A cysteine on a helix, with a histidine in a nearby loop, is the signature of this site on Prp, a ribosomal processing cysteine protease from Ruminococcus.

The target sequence, which may be one domain of the protein: MIVAEFFRKNGEITGFKVSGHAGYDESGRDIVCAGVSSAVMMTANLITEIFRFEAEVSAVDDTVTLKTDIPCNDVLQGIYKGLALQIEQILLEFNGTIKMKYSEV

The starting design, a 63-residue helical minibinder: DNEEYSAKLKIFARLEAKNYARMTGKDEKRVEEIFLRVLEEGRKKGKSILVIFINMRLAARAN

Here is the predicted structure of the unmutated complex.
């Protein structure tokens, strides 16, 4: 199971953490893991390479964490919300494969 | 099939290397070598595809 956690502070998303084991087996979970990984990678590229916002990115064990510590920014919020929307759509199509949650920080 | 899955992952890694090189101005061949090395090493250690792909970017940014 993939767990996608979005961090919020004062109603704004400040980062996310995505964890879960994406095995190489032939189950339908490979498709879900591929979709989530692609979405996360696009999000990271947008934040750090396209818009060059300051972000802390780590990839340790089975967990990827990205956090930004910059002032309120409509572009960055749109990027985070786009990721959340994409993961939610995958979750709806592949019930029971992803758990989404929001955490106040 | 594990062999077919591994071949597909390499194709995806090469595509991502091309994209990353275009976005950053880095040399495409060098980025590809880094991405494929990170893929091979991460797969040997049983790391998730998610972690492996982010590590590709981290490694390329450091070099």
């Amino acid at each position: 199971m993939i767990v996608a956690e979005f961090f919020r502070k004062n109603g704004e998303i400040t980062g996310f953490k995505v964890s879960g084991h994406a095995g190489y087996d032939e189950s339908g979970r490979d498709i879900v893991c591929a979709g989530v990984s692609s979405a996360v990678m696009m999000t990271a590229n947008l934040i750090t390479e396209i818009f060059r916002f300051e972000a802390e990115v780590s990839a340790v064990d089975d967990t990827v964490t990205l956090k930004t510590d910059i002032p309120c920014n409509d572009v960055l919020q749109g990027i985070y919300k786009g990721l959340a929307l994409q993961i939610e759509q995958i979750l709806l199509e592949f019930n029971g494969t992803i758990k989404m949650k929001y955490s106040e920080v | 099939d594990n062999e077919e899955y591994s071949a597909k992952l390499k194709i995806f890694a090469r595509l991502e290397a091309k994209n990353y090189a275009r976005m950053t101005g880095k040399d495409e061949k060098r980025v590809e070598e880094i991405f494929l090395r990170v893929l091979e090493e991460g797969r040997k250690k049983g790391k998730s595809i998610l972690v492996i792909f982010i590590n590709m970017r981290l490694a390329a940014r450091a070099n």

No experiment backs the structures or outcomes here; all are predictions. The starting design has no reliable modelled position on Prp, and each variant is compared with the current lead.

The first variant, R57K in the binder's third helix, comes out ahead in the prediction. The lysine lays its aliphatic stem over the target's M41 and A44, hydrogen bonds to N45 and T48, and forms a salt bridge with E49. That suits a helix face running from greasy to acidic, though with no trustworthy arginine pose we cannot say what lysine does better. This becomes the current lead.

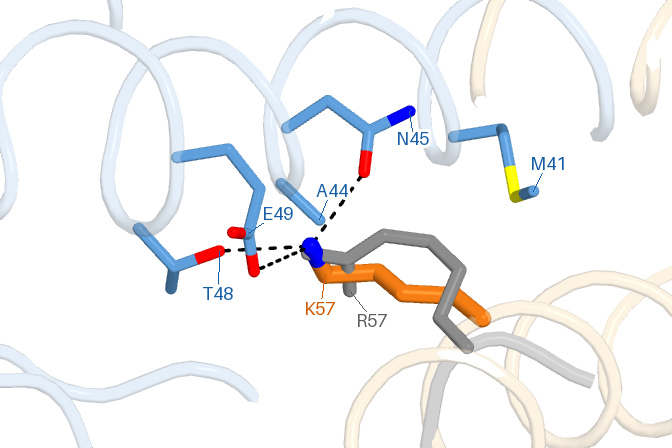
R57K beside the target's M41, A44, N45, T48 and E49, with the old side chain gray, the new one orange and target residues blue. In every panel, a dashed line is a polar contact in that particular model; the text goes by what most predictions agree on, which may be fewer bonds.

D1S/I49L is predicted to stabilize the complex, and both mutations are kept. Neither residue at position 1 holds on to the target. At 49, isoleucine only grazes the target's S37, whereas leucine settles against A34 and S37. The binder's F53 also reaches M41, while its V51 leaves A59 and T63. Leucine's fit is the likelier cause, but it is not tested alone.

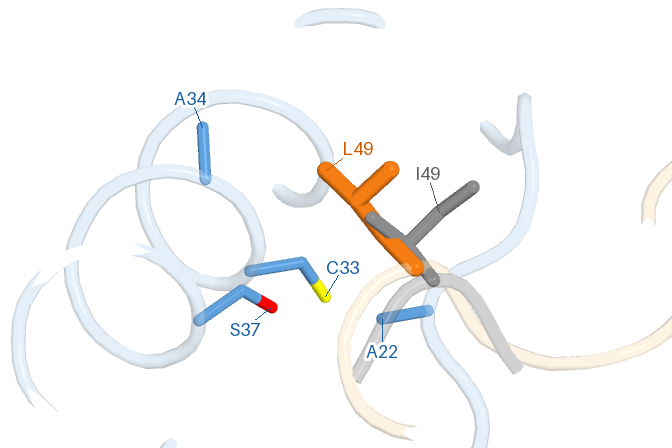
I49L with the target's A22, C33, A34 and S37.

L58A is expected to hurt badly. Leucine rests on V57 in a target strand, and alanine is too short to reach it. The binder's I54 and K57 also lose hold of M41, which suggests that a sizeable side chain at 58 helps seat the whole third helix. Leucine stays.

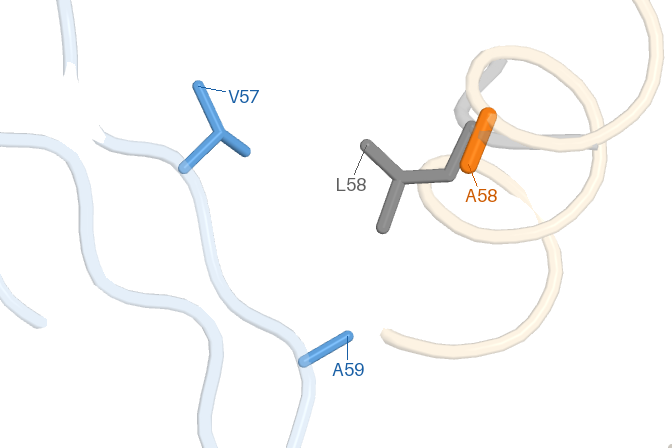
L58A near the target's V57 and A59.

With M23I/N55Q, the modelled interaction gets stronger. In the first helix, isoleucine keeps methionine's contact with the target's I50 and exchanges N45 for E49. Glutamine, a methylene longer than asparagine, turns a glancing contact into a hydrogen bond with the backbone of the target's A59, and the binder's V51 returns to that alanine. Either mutation could be responsible, and both go forward.

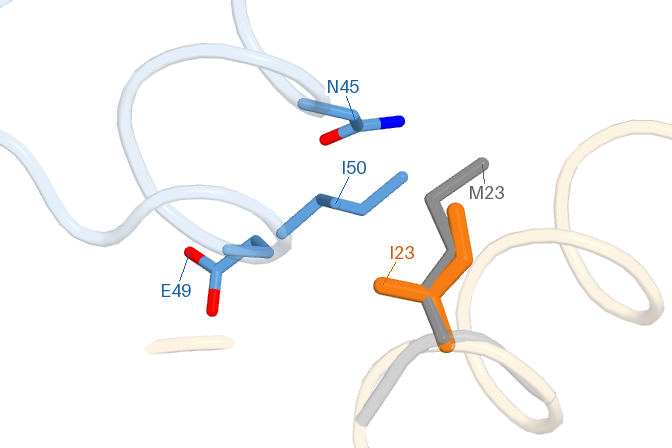
M23I with the target's N45, E49 and I50.

S48L/K57N falls far behind in the prediction. Leucine in the binder's loop spreads beyond the target's H21 to G20, A22 and D62. Asparagine at 57 keeps M41 and the hydrogen bond to N45, but, short and uncharged, gives up A44, T48 and the E49 salt bridge. The binder's I54 slips off M41 too. The losses around 57 probably outweigh anything the loop gains, and the lead stands.

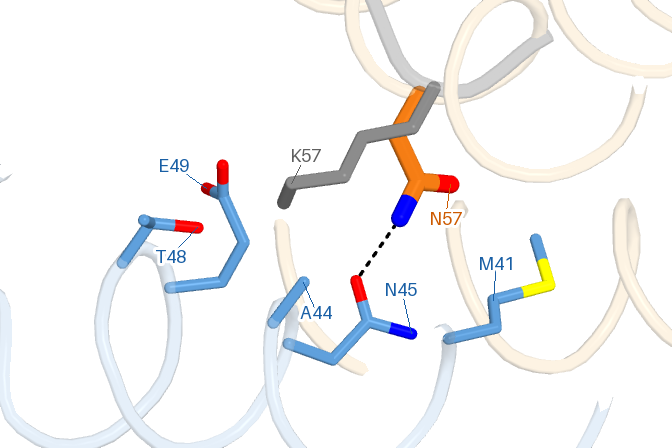
K57N with the target's M41, A44, N45, T48 and E49.

N2G/L50E leaves the predicted affinity about where it was. Glycine removes only a faint touch on the target's E26. Glutamate at 50 gives up V40 but retains leucine's contacts with V18, S37 and V64, and the backbone hydrogen bond to S37. Meanwhile the binder's F12 meets A34 and its S48 backbone bonds to D62, perhaps offsetting the cost of a charge among valines. Neither mutation is adopted.

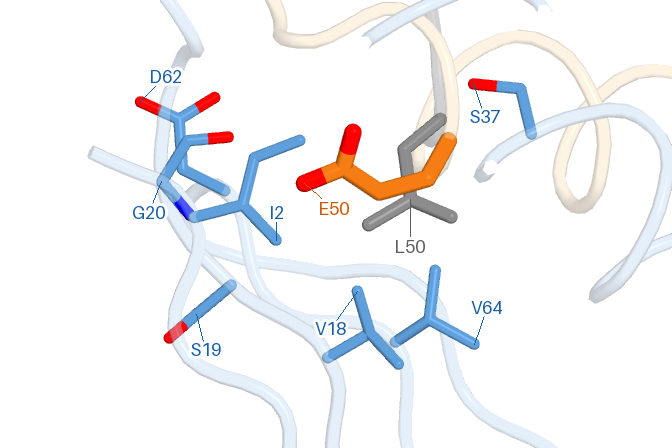
L50E among the target's I2, V18, S19, G20, S37, D62 and V64.

N2K/L49A is expected to reduce affinity, so it is dropped. Position 2 merely trades a brush with the target's E26 for one with Y24. Alanine at 49 only skims C33 and S37, where leucine sat firmly on A34 and S37, and the binder's F53 loses M41. As with I49L, the inference is that this stretch of small target residues needs a side chain long enough to cover it.

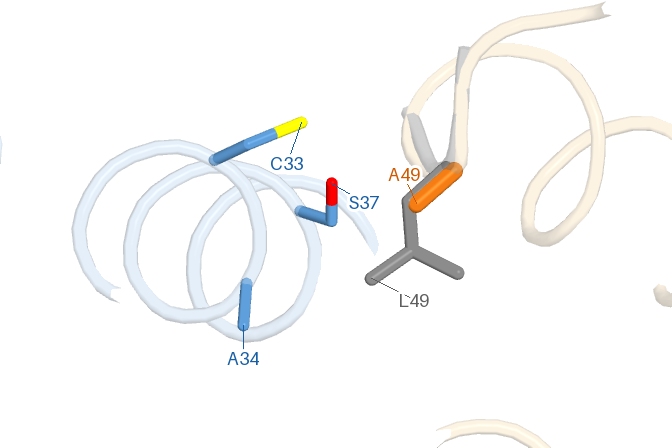
L49A facing the target's C33, A34 and S37.

F12L/L50P is expected to enhance affinity, and it becomes the current lead. Position 12 stays marginal, lightly touching the target's A34 and no longer S38. Proline keeps V18 but surrenders leucine's contacts with S37, V40 and V64, including the backbone hydrogen bond, while the binder's S48 gains a backbone bond to D62. The contacts do not readily explain the gain. Proline is often comfortable in a helix's first turn and may stiffen this one, though F12L could also contribute.

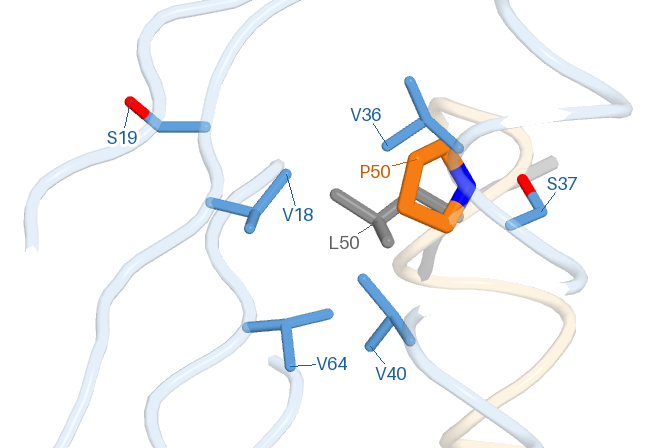
L50P with the target's V18, S19, V36, S37, V40 and V64.

The modelled interaction gets much weaker with F35K/Q55M. Phenylalanine in the second helix leans on the target's M41, whereas lysine finds no lasting partner. Methionine at 55 cannot replace glutamine's hydrogen bond to A59. The binder's I23 and T24 also leave E49, and its L49 leaves S37. New hydrogen bonds from its E16, G46 and S48, to N45, H21 and D62 respectively, evidently do not compensate, and the variant is discarded.

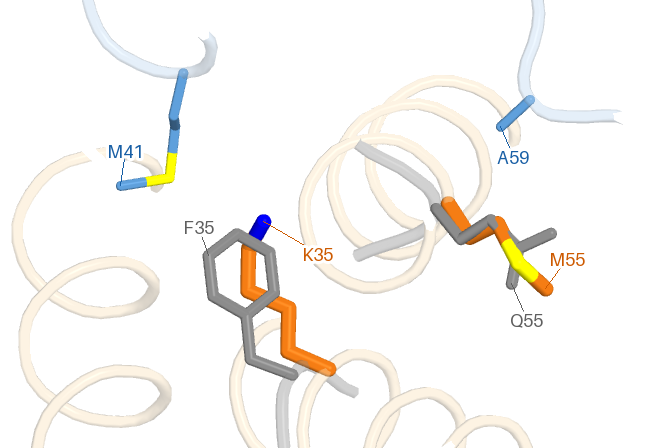
Q55M and F35K with the target's M41 and A59.

E16Y/Q55N is predicted to destabilize the complex markedly. Glutamate at 16 lies against the target's M41; tyrosine instead contacts and hydrogen bonds to S38. Asparagine at 55 again falls short of bonding to the A59 backbone. The binder's L58 picks up S58, but its L49 loses S37. As in the previous variant, an M41 contact and the A59 bond vanish together, so their costs cannot be separated. The lead is unchanged.

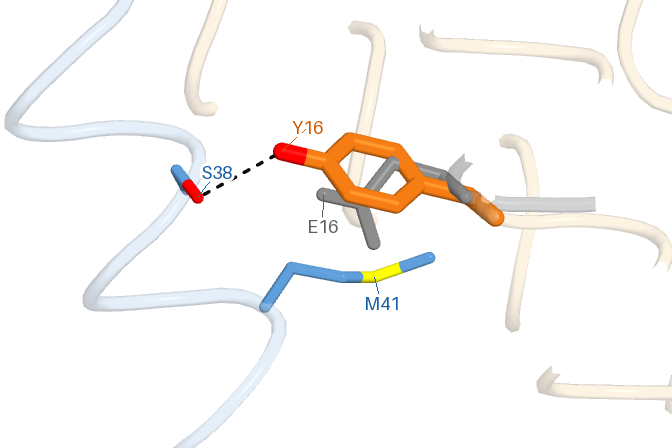
E16Y beside the target's S38 and M41.

Q55N/K57Y is likewise expected to hurt a great deal, and is set aside. The A59 hydrogen bond goes again. Tyrosine covers the target's M41, A44 and V57 and bonds to T48, but lacks lysine's bond to N45 and its salt bridge with E49. Despite new contacts from the binder's E16, I23 and S48, its V51 and I54 lift off A59, and I54 off M41, suggesting a poorly seated third helix.

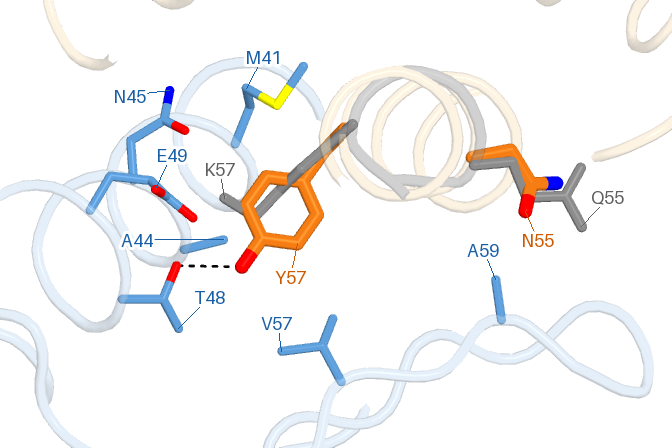
K57Y and Q55N with the target's M41, A44, N45, T48, E49, V57 and A59.

For E16L/Y20K, the prediction is a sharp drop in affinity. Leucine, although hydrophobic, makes less contact with the target's M41 than glutamate did. Lysine at 20 replaces tyrosine's packing against E49 with a salt bridge, but the binder's I23 and T24 come away from E49, and S37 passes from its L49 to P50. Another charge pair may be poor payment for a snug first helix. Neither mutation is retained.

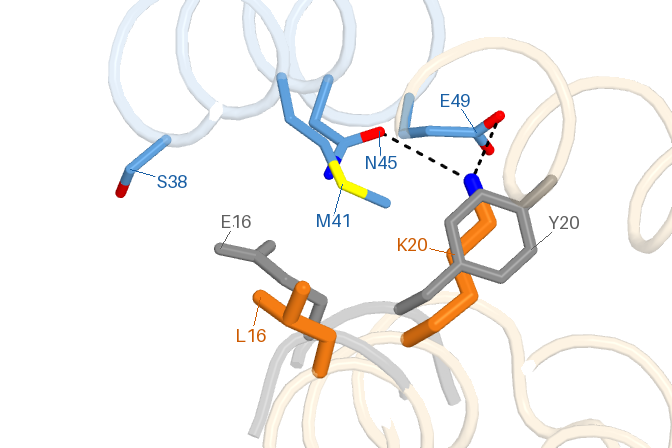
Y20K and E16L with the target's S38, M41, N45 and E49.

P50Q/V51R comes out well behind in the prediction. Glutamine keeps the target's V18, regains S37 with its backbone bond, and bonds to the G20 backbone. Arginine abandons valine's seat on A59, D62 and T63 to stretch along A59, V60 and D61, bonding to the main chain at A59 and D61. The binder's S48 loses its bond to D62. The extra hydrogen bonds seem not to pay for replacing compact residues with flexible, polar ones, and proline and valine remain.

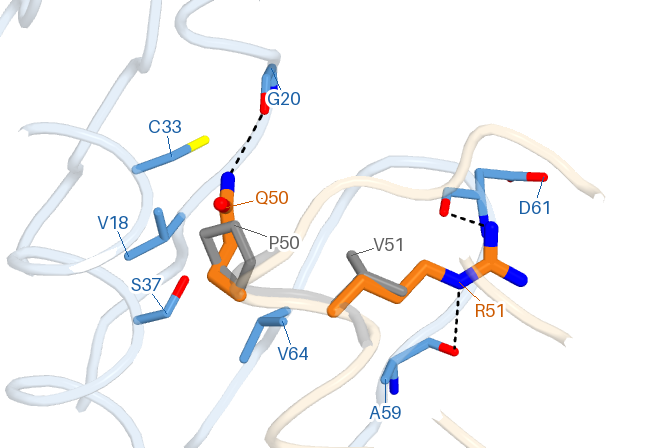
P50Q and V51R with the target's V18, G20, C33, S37, A59, D61 and V64.

S48N/L58H makes no real difference to the modelled interaction. Asparagine preserves serine's contacts and adds hydrogen bonds to the target's G20 and D62 backbones. Histidine still covers V57, bonds to its backbone and reaches S58, while the binder's I23 gains N45. Set against L58A, this hints that 58 needs bulk more than leucine specifically, although the paired mutations could be cancelling out. The lead is kept.

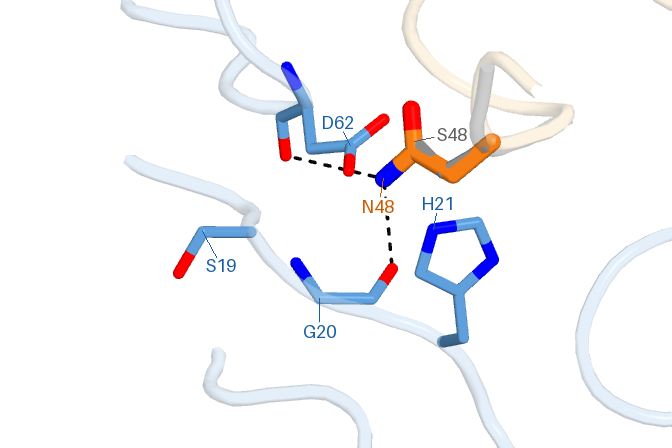
S48N with the target's S19, G20, H21 and D62.

F53T/K57L weakens the modelled interaction and is not taken up. Threonine touches the target's M41 in place of phenylalanine's contact with S37. Leucine at 57 holds only M41, losing A44 and the polar links to N45, T48 and E49. The binder's I23 gains N45, but a purely hydrophobic residue at 57 appears to serve only the greasy end of this patch.

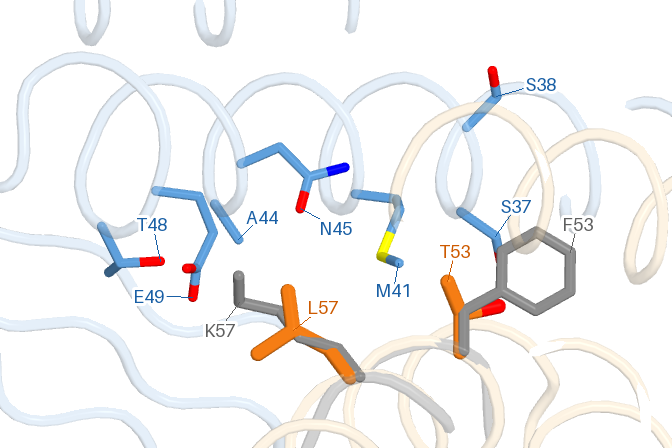
K57L and F53T with the target's S37, S38, M41, A44, N45, T48 and E49.

P50N/K57F is predicted to destabilize the complex severely. Asparagine keeps the target's V18, adds V64 and restores the backbone bond to S37. Phenylalanine spans M41, A44, N45 and T48, yet offers neither hydrogen bonds nor a charge for E49. The binder's I23 and L58 pick up N45 and S58, to no evident benefit. Losing lysine's amine is a plausible cause, as is losing the proline, and both residues stay.

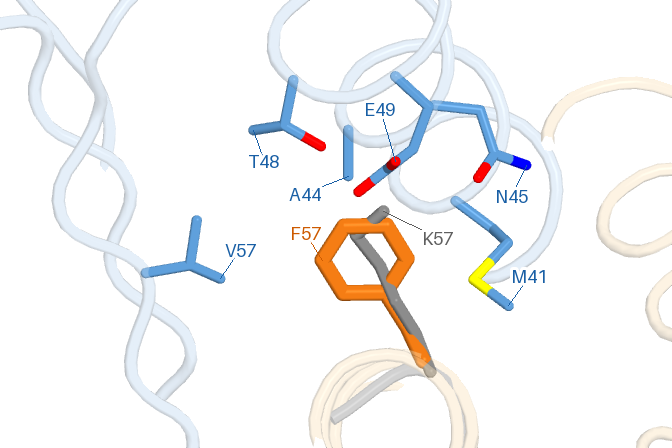
K57F with the target's M41, A44, N45, T48, E49 and V57.

The best design overall is therefore the lead established by F12L/L50P, carrying D1S/F12L/M23I/I49L/L50P/N55Q/R57K. It comes out far ahead of the start in the prediction, with a confidently modelled interface.

Its sequence: SNEEYSAKLKILARLEAKNYARITGKDEKRVEEIFLRVLEEGRKKGKSLPVIFIQMKLAARAN

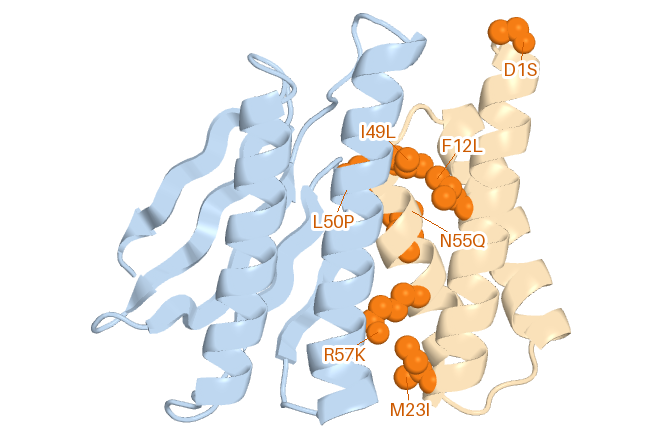
The final complex, with the target pale blue, the binder pale orange and side chains that differ from the start as orange spheres.

The predictions favor a binder whose third helix lies between the target's helix and strands. Position 57 wants lysine, with a stem for M41 and A44 and an amine for N45, T48 and E49. Every variant replacing it falls behind, as does every variant removing Q55 and its bond to the target's A59 backbone, though each also carries another mutation. Hydrophobic residues complete this face: the binder's L49 over C33, A34 and S37, P50 on V18, a compact V51 by A59, D62 and T63, F53 on S37, I54 among V40, M41, A59 and V64, and a bulky residue at 58 over V57.

Around that core, the models favor keeping the binder's E16 and F35 against M41, and its Y20, I23 and T24 against E49, which also pairs with its R61. At the other end, the binder's Y5 meets D30, and serine or perhaps asparagine at 48 serves H21 and D62. The predictions argue against shrinking 49 or 58 to alanine, removing the charge at 57, and trading close packing for extra hydrogen bonds or salt bridges.